Side-chain requirements of an antibody interface with CopZ

A protein surface rich in carboxylates is difficult to bind, because each charge that a partner covers must be compensated for the water it loses. The site considered here, on the copper chaperone CopZ from Bacillales, mixes such acidic groups with lysines, exposed backbone and a tyrosine. The binder is an antibody Fv. All structures and outcomes described are computed predictions, and none has been tested by experiment.

The target sequence is: MEKITLEVKGMSCGHCVKAVESNVGALNGVEMVKVHLTEGLVDIDFNPDMVTLNQIKDTIDDQGYDVEGERVRA

The starting design is: VH: QVQLVQSGAEVKKPGASVKVSCKGSGYIFTSIKLHWVRQAPGQRLEWIGEIRVDYGGTKYNQKFKGRVTLTVDISASTAYMELSSLRSEDTAVYYCARLFKNWPDDIWGQGTLVTVSS VL: DVVMTQSPLSLPVTPGEPASISCRSSQSLVNSNGNTLLNWYLQKPGQSPQLLIYGASNRASGVPDRFSGSGSGTDFTLKISRVEAEDVGVYYCMQNLQLPITFGQGTKVEIK

Structure prediction before any mutation:
């Protein structure tokens, strides 16, 4: 189980929260996703054996946002 | 200030390869997506492909599949586009860019002219 | 591929007059979140493209308010309320909804 925070540009409204949390959360292997809208951050817990970080980033990009950074979460 | 600085102009013969570099200046070159776009003289802009810098994940325009390779050297903050089996139709200015879907800024390299002539 | 079609392809203007450029896409550029993924760029002679409008109607950083974008779905318009000499160049619309990213043919704006 890996825990990361992604820095995401272009999220400006509450619809963004639902879009990201629903679509990322639907990926098989994602255990938790939480959008921090005002900070432009997305917290994700995922099983790297089931889903790749690239797939998660692509899912966010497909919603119309851009992933521009990442941090490991303790 | 973040900038993308590209390698200089190239003159190549048909059948050769060219490798254009794109160096990011600034503090962070990781966890970004870079795009490559070209423009032949008098033609529209044409998307070549994209690469995620941190793990090298690539997507290519099908038009160029098999001839183009995008790579990155994270330690040098430099991305590369290599185009093989060059033809005269590949004469163009090649750009690297950070493109965004919903953001008030993007960043373009200055362009690299590649001339393919016999 | 999403086809982007601009009109006119050449637009001679007198300084101080308005200009209007149309862009049509072969399919809707609205994603499932309601975001419209249409950008406008200006490429001045000898320069890289520069972003003017993102999201169909939002001005990019530092872009004068004489530039405005409108439209949704498949039909988009860029307007310049009063053309200045520095506005000459080729204007492109670009879609970033799906790969490959595609651009319009360009509209060359020049002073007559």
């Amino acid at each position: 189980m890996e825990k990361i925070t992604l820095e995401v540009k272009g999220m400006s409204c509450g619809h963004c929260v639902k879009a990201v949390e629903s679509n990322v959360g639907a990926l098989n292997g994602v255990e938790m996703v939480k959008v921090h809208l005002t900070e432009g951050l997305v917290d994700i817990d995922f099983n790297p054996d089931m889903v790749t970080l690239n797939q998660i980033k692509d899912t966010i990009d497909d919603q119309g946002y851009d992933v521009e950074g990442e941090r490991v979460r303790a | 200030q973040v900038q993308l600085v590209q390698s200089g102009a190239e003159v190549k013969k048909p059948g050769a390869s060219v490798k254009v570099s794109c160096k990011g200046s600034g503090y962070i070159f990781t966890s970004i997506k870079l795009h490559w776009v070209r423009q032949a003289p008098g033609q529209r802009l044409e998307w070549i492909g994209e690469i995620r810098v941190d793990y090298g994940g690539t997507k290519y325009n099908q038009k160029f599949k098999g001839r183009v390779t995008l790579t990155v050297d994270i330690s040098a903050s430099t991305a590369y586009m290599e185009l093989s089996s060059l033809r005269s139709e590949d004469t163009a200015v090649y750009y690297c860019a950070r493109l965004f879907k919903n953001w008030p800024d993007d960043i373009w390299g200055q362009g690299t002219l590649v001339t393919v002539s016999s | 591929d999403v086809v982007m079609t601009q009109s006119p392809l050449s637009l001679p203007v007198t300084p101080g007059e308005p200009a209007s450029i149309s862009c049509r896409s072969s399919q809707s550029l609205v994603n499932s979140n309601g975001n419209t993924l249409l950008n406008w760029y200006l490429q001045k002679p000898g320069q890289s493209p520069q972003l003017l409008i993102y999201g169909a109607s939002n001005r990019a950083s530092g872009v004068p308010d004489r530039f405005s974008g409108s439209g949704s779905g498949t039909d988009f318009t860029l307007k310049i309320s009063r053309v200045e000499a520095e506005d000459v160049g080729v204007y492109y619309c670009m879609q970033n909804l799906q790969l490959p990213i595609t651009f319009g043919q360009g509209t060359k704006v020049e002073i007559k």

Numbering is sequential along each chain and follows no antibody scheme. Binder residues are marked HC (heavy chain) or LC (light chain), and unmarked residues belong to CopZ. Each round modifies the running best, initially the starting design, and is compared with it.

(1) HC K101N, in CDR-H3, is predicted to weaken binding. The original lysine forms a salt bridge with Asp66, hydrogen-bonds to the backbone of Asp61 and rests against Gly64. Asparagine is shorter and neutral, so it presumably cannot do the same work, but the variant cannot be placed reliably on CopZ and its contacts are unknown. The lysine stays.

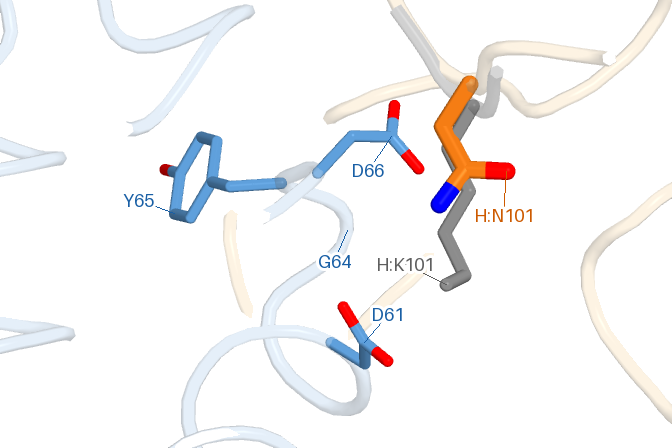
HC K101N is shown near Asp61, Gly64 and Asp66, with the old side chain in gray, the new one in orange and CopZ residues in blue. Here and below, any dashes link polar atoms that lie close in one sampled model; the discussion ignores those that don't recur across predictions.

(2) HC K33N with LC N35Y leaves predicted affinity essentially unchanged. In CDR-H1, the asparagine gives up the lysine's salt bridge to Asp61. In CDR-L1, the tyrosine packs against Tyr65, which LC Asn35 only grazes. A loss and a gain may cancel, although the pair does not separate them. Neither is kept.

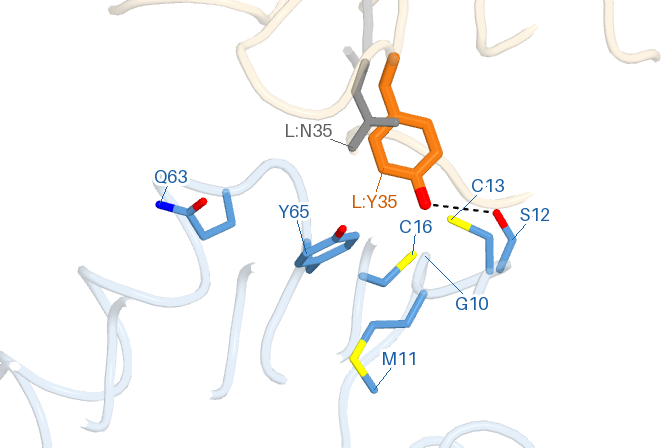
LC N35Y is shown with Cys13, Cys16, Gln63 and Tyr65 of CopZ.

(3) HC Y55N with LC L37F is predicted to be tolerated, without benefit. The CDR-H2 asparagine preserves a hydrogen bond to Asn54 but lacks the ring's packing against that residue, while LC Phe37 reaches Gly64 more fully than leucine does. The exchange of packing appears neutral, and the starting design remains the running best.

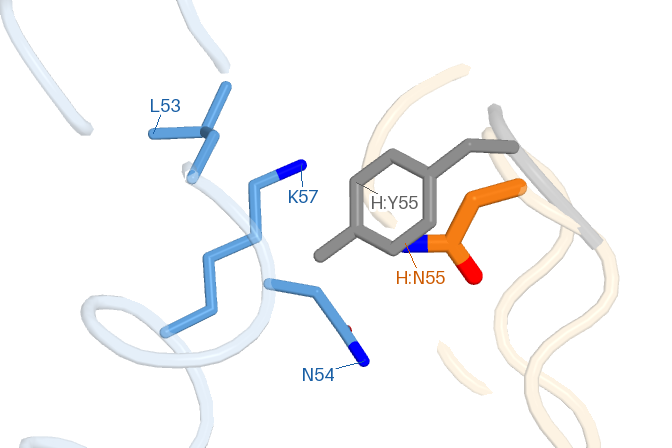
HC Y55N is shown beside Leu53, Asn54 and Lys57 of CopZ.

(4) With LC N35L, predicted affinity rises sharply. Where asparagine scarcely reaches Gln63 and Tyr65, leucine packs against Gly64 and Tyr65, and nearby LC Asn33 gains a hydrogen bond to His15. This loop surface probably suits a nonpolar side chain, which can cover it without the cost of dehydrating an amide. The packing of tyrosine in round 2 is compatible with that reading. The variant becomes the running best.

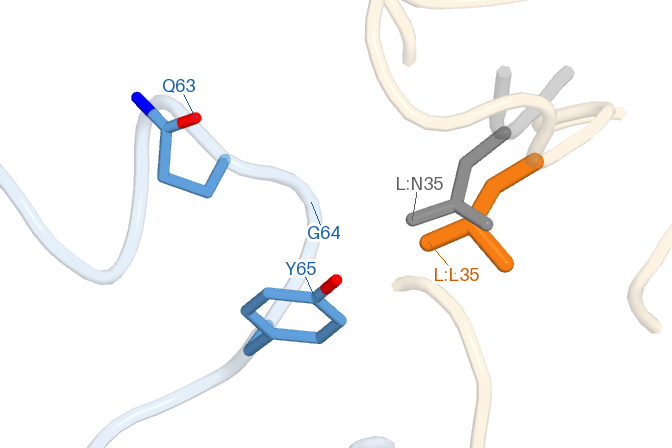
LC N35L is shown with Gln63, Gly64 and Tyr65 of CopZ.

(5) HC K101R with LC S32K is predicted to strengthen binding. Arginine retains the lysine's contacts with Gly64 and Asp66, adding a salt bridge to Asp61 and hydrogen bonds to the backbone of Asp61 and Tyr65. Its broad guanidinium group seems well suited to spanning these acceptors. LC Lys32 also packs against Gln63, which serine hardly meets, so the credit may be shared. Both substitutions are carried forward.

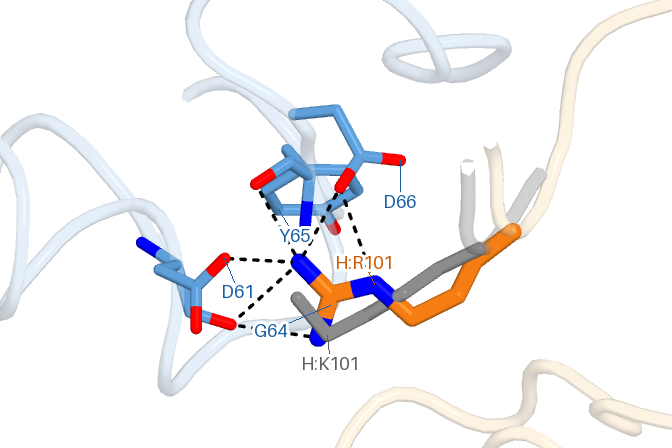
HC K101R is shown among Asp61, Gly64, Tyr65 and Asp66 of CopZ.

(6) The variant carrying HC Y27G and HC R52L is predicted to bind more weakly. HC Arg52 forms salt bridges with Asp58 and Asp61 on a CopZ helix, whereas leucine finds no lasting contact. HC position 27 does not engage the target with either residue, but glycine could loosen CDR-H1, where HC Ile32 loses its packing against Glu68. Either substitution may contribute, and both are dropped.

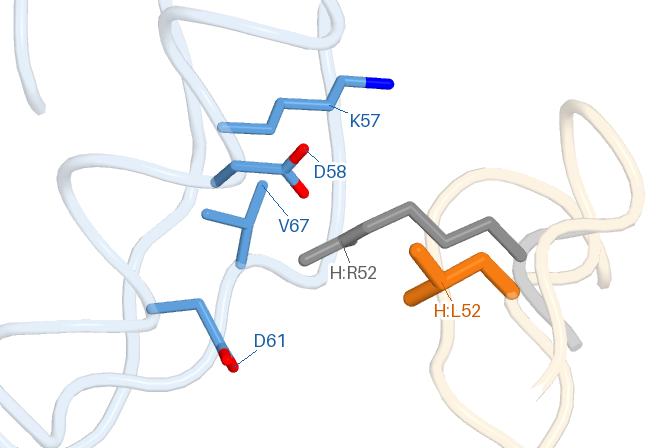
HC R52L is shown near Lys57, Asp58 and Asp61 of CopZ.

(7) Predicted affinity falls when HC S31K is combined with HC W103Y. The lysine replaces serine's hydrogen bond to Glu70 with a salt bridge and packing, and the tyrosine lies against Lys9 as tryptophan does. These contacts do not explain the decline, but they illustrate that an added charge pair need not improve a design. The running best is unchanged.

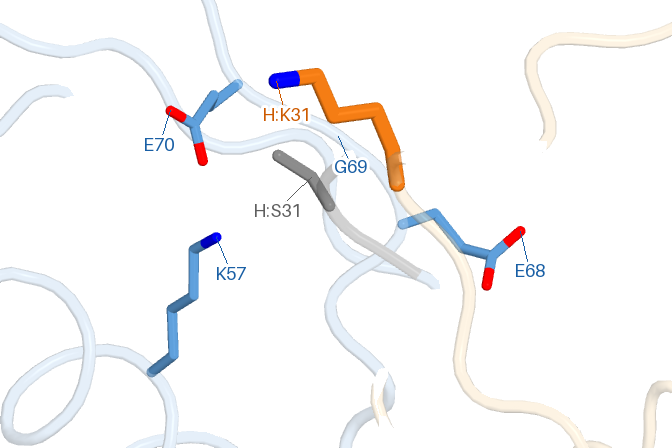
HC S31K is shown with Lys57, Glu68, Gly69 and Glu70 of CopZ.

(8) HC I28N with HC L99R is predicted to diminish binding. Neither position makes sustained contact with CopZ, before or after. Elsewhere, HC Lys33 gains interactions with Asp66 and Glu68, while LC Asn33 loses its packing against His15. The cause is unclear and may be indirect, such as a bulky charge disturbing the base of CDR-H3. The pair is discarded.

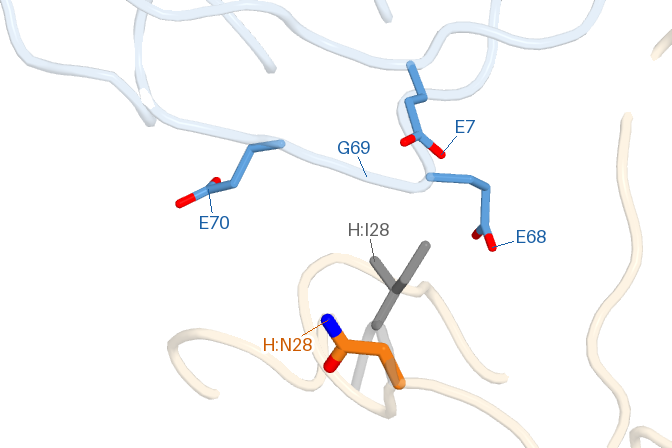
HC I28N is shown with Glu7, Glu68 and Glu70 of CopZ.

(9) Together, HC R52D and HC F100R are predicted to be damaging. The aspartate forfeits the salt bridges to Asp58 and Asp61 and brings negative charge toward an acidic helix. HC Arg100 pairs with Glu68 but loses the phenylalanine's packing against Lys9 and Asp66. As in round 6, removal of HC Arg52 is a plausible cause that is not isolated. Neither substitution is retained.

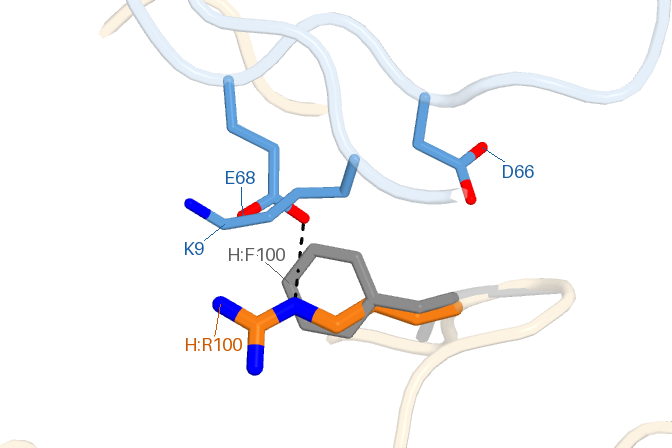
HC F100R is shown beside Lys9, Asp66 and Glu68 of CopZ.

(10) With HC F100Y and HC W103Y, predicted affinity holds about level. HC Tyr100 keeps the packing against Lys9, Asp66 and Glu68 and adds a hydrogen bond to Glu68, while HC Tyr103 still meets Lys9. Similar rings seem to serve equally well here. This casts suspicion on HC S31K in round 7, though compensation within the present pair is possible. The running best stands.

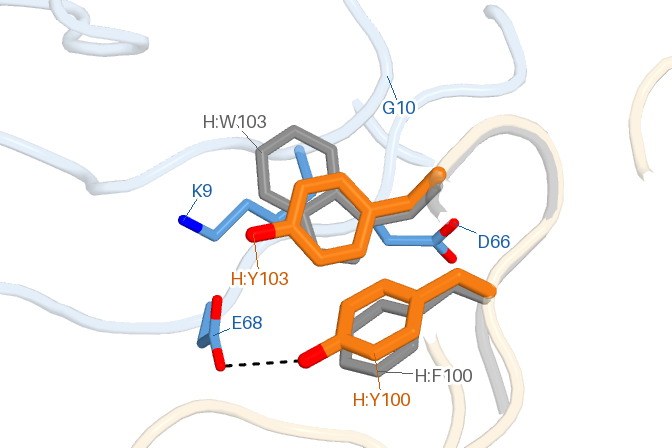
HC F100Y and HC W103Y are shown with Lys9, Gly10, Asp66 and Glu68 of CopZ.

(11) HC R101N is predicted to weaken binding greatly. Asparagine still contacts Gly64, and its main chain still bonds to Asp66, but the salt bridges to Asp61 and Asp66 disappear. CDR-L1 also loses packing against Gln63 and His15. Taken with round 1, the result suggests that backbone contacts cannot replace a long, positive side chain here. Arginine is kept.

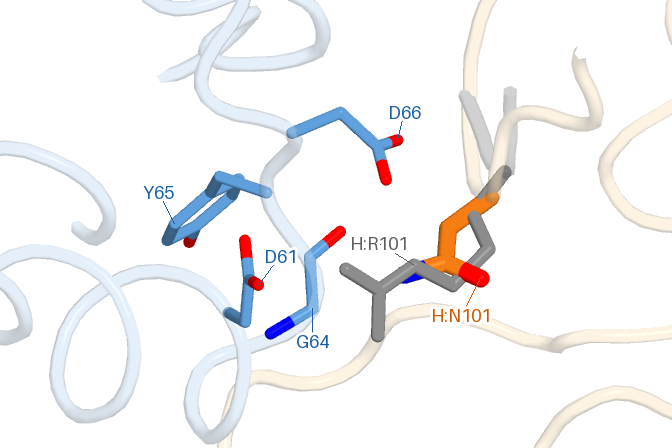
HC R101N is shown among Asp61, Gly64, Tyr65 and Asp66 of CopZ.

(12) The variant carrying HC F100I and LC N33D is predicted to bind more tightly. Isoleucine covers the same strand residues as phenylalanine, so an aromatic ring appears unnecessary. LC Asp33 remains against His15 but exchanges hydrogen bonds to His15 and Gln63 for bonding to Tyr65. Salt bridges also form from HC Lys33 to Asp66 and from HC Lys59 to Asp61, although HC Glu50 comes near the like charge of Asp61 and LC Asn31 loses its bond to Gln63. The gain cannot be assigned to either substitution, and both enter the running best.

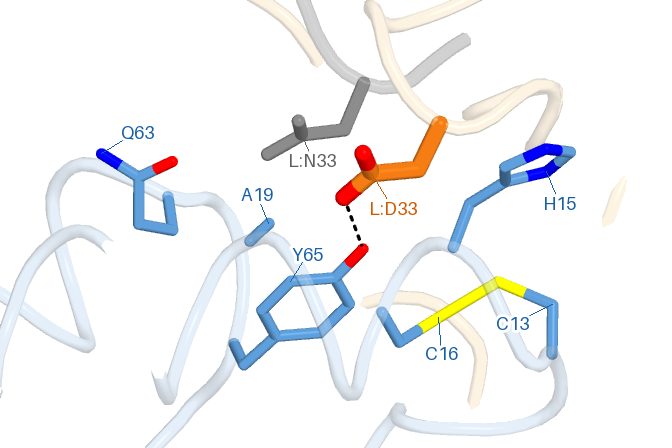
LC N33D is shown near His15, Gln63 and Tyr65 of CopZ.

(13) With HC R101K, predicted affinity falls steeply. Arginine links Asp61 and Asp66, whereas the lysine variant yields no dependable model of the complex. Since charge is conserved, the reach and hydrogen-bonding geometry of guanidinium probably matter. Lysine does support a modelled interface in the earlier designs, so the size of the penalty may depend on the surrounding substitutions. Arginine remains.

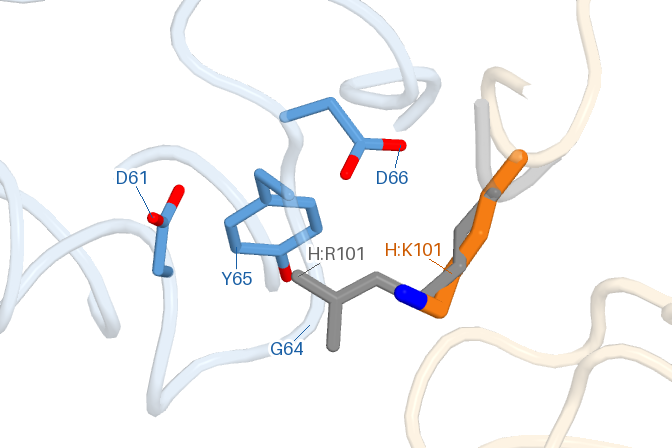
HC R101K is shown with Asp61, Gly64, Tyr65 and Asp66 of CopZ.

(14) HC S31G with HC Y55K is predicted to be severely damaging. In the running best, HC Ser31 hydrogen-bonds to Lys57, Glu70 and the backbone of Glu68, while HC Tyr55 lies against Asn54 and bonds to Asp58. The variant's position on CopZ is too uncertain for contacts to be read. Loss of the serine hydroxyl, the aromatic side chain or both may be responsible, and the pair is set aside.

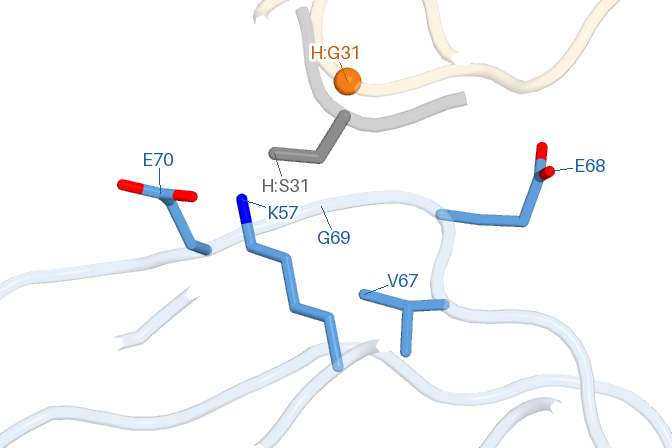
HC S31G is shown with the variant laid onto the earlier design's pose, near Lys57, Glu68, Gly69 and Glu70 of CopZ.

(15) HC K33S is predicted to diminish binding markedly. The lysine forms salt bridges with Asp61 and Asp66, whereas serine merely brushes Glu68, and LC Leu35 also loses its packing against Tyr65. Removing this charge is tolerated in round 2, perhaps because the lysine there pairs only with Asp61, or because LC N35Y compensates. The lysine is retained.

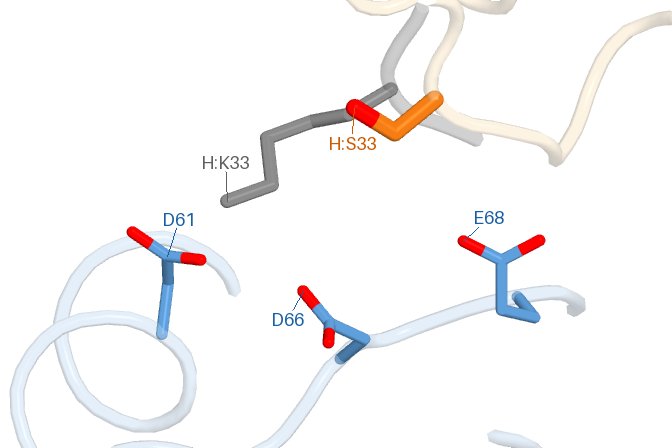
HC K33S is shown near Asp61, Asp66 and Glu68 of CopZ.

The best design overall is that of round 12, which carries HC F100I, HC K101R, LC S32K, LC N33D and LC N35L. It is predicted to bind far more tightly than the starting design, and its interface is modelled with confidence.

Its sequence is: VH: QVQLVQSGAEVKKPGASVKVSCKGSGYIFTSIKLHWVRQAPGQRLEWIGEIRVDYGGTKYNQKFKGRVTLTVDISASTAYMELSSLRSEDTAVYYCARLIRNWPDDIWGQGTLVTVSS VL: DVVMTQSPLSLPVTPGEPASISCRSSQSLVNKDGLTLLNWYLQKPGQSPQLLIYGASNRASGVPDRFSGSGSGTDFTLKISRVEAEDVGVYYCMQNLQLPITFGQGTKVEIK

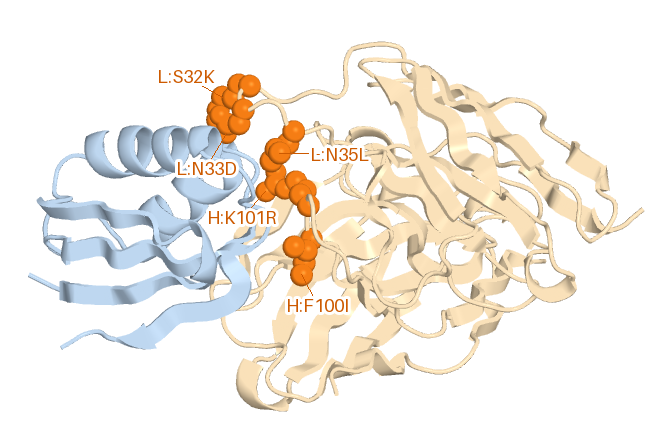
The final complex is shown with CopZ in pale blue, the binder in pale orange and the side chains that differ from the start as orange spheres.

The predictions favor, above all, long positive side chains directed at Asp61 and Asp66, with arginine at HC 101 and lysine at HC 33, together with a nonpolar leucine at LC 35 against Tyr65. Each of these preferences is supported by a single substitution. Paired substitutions give less direct support for an uncharged packing residue at HC 100, an aromatic ring at HC 103 against Lys9, serine at HC 31, and LC Lys32 and LC Asp33 beside Gln63, His15 and Tyr65. They also favor keeping HC Arg52, although it has no persistent contact in the final model.

The predictions argue against short, neutral residues facing the aspartates, and against treating lysine as equivalent to arginine at HC 101. Nor do they reward positive charge indiscriminately, since the pairs that introduce it at HC 31, 55, 99 or 100 all lower predicted affinity. This acidic surface appears to favor charge placed where it can span neighboring carboxylates, with close nonpolar packing alongside.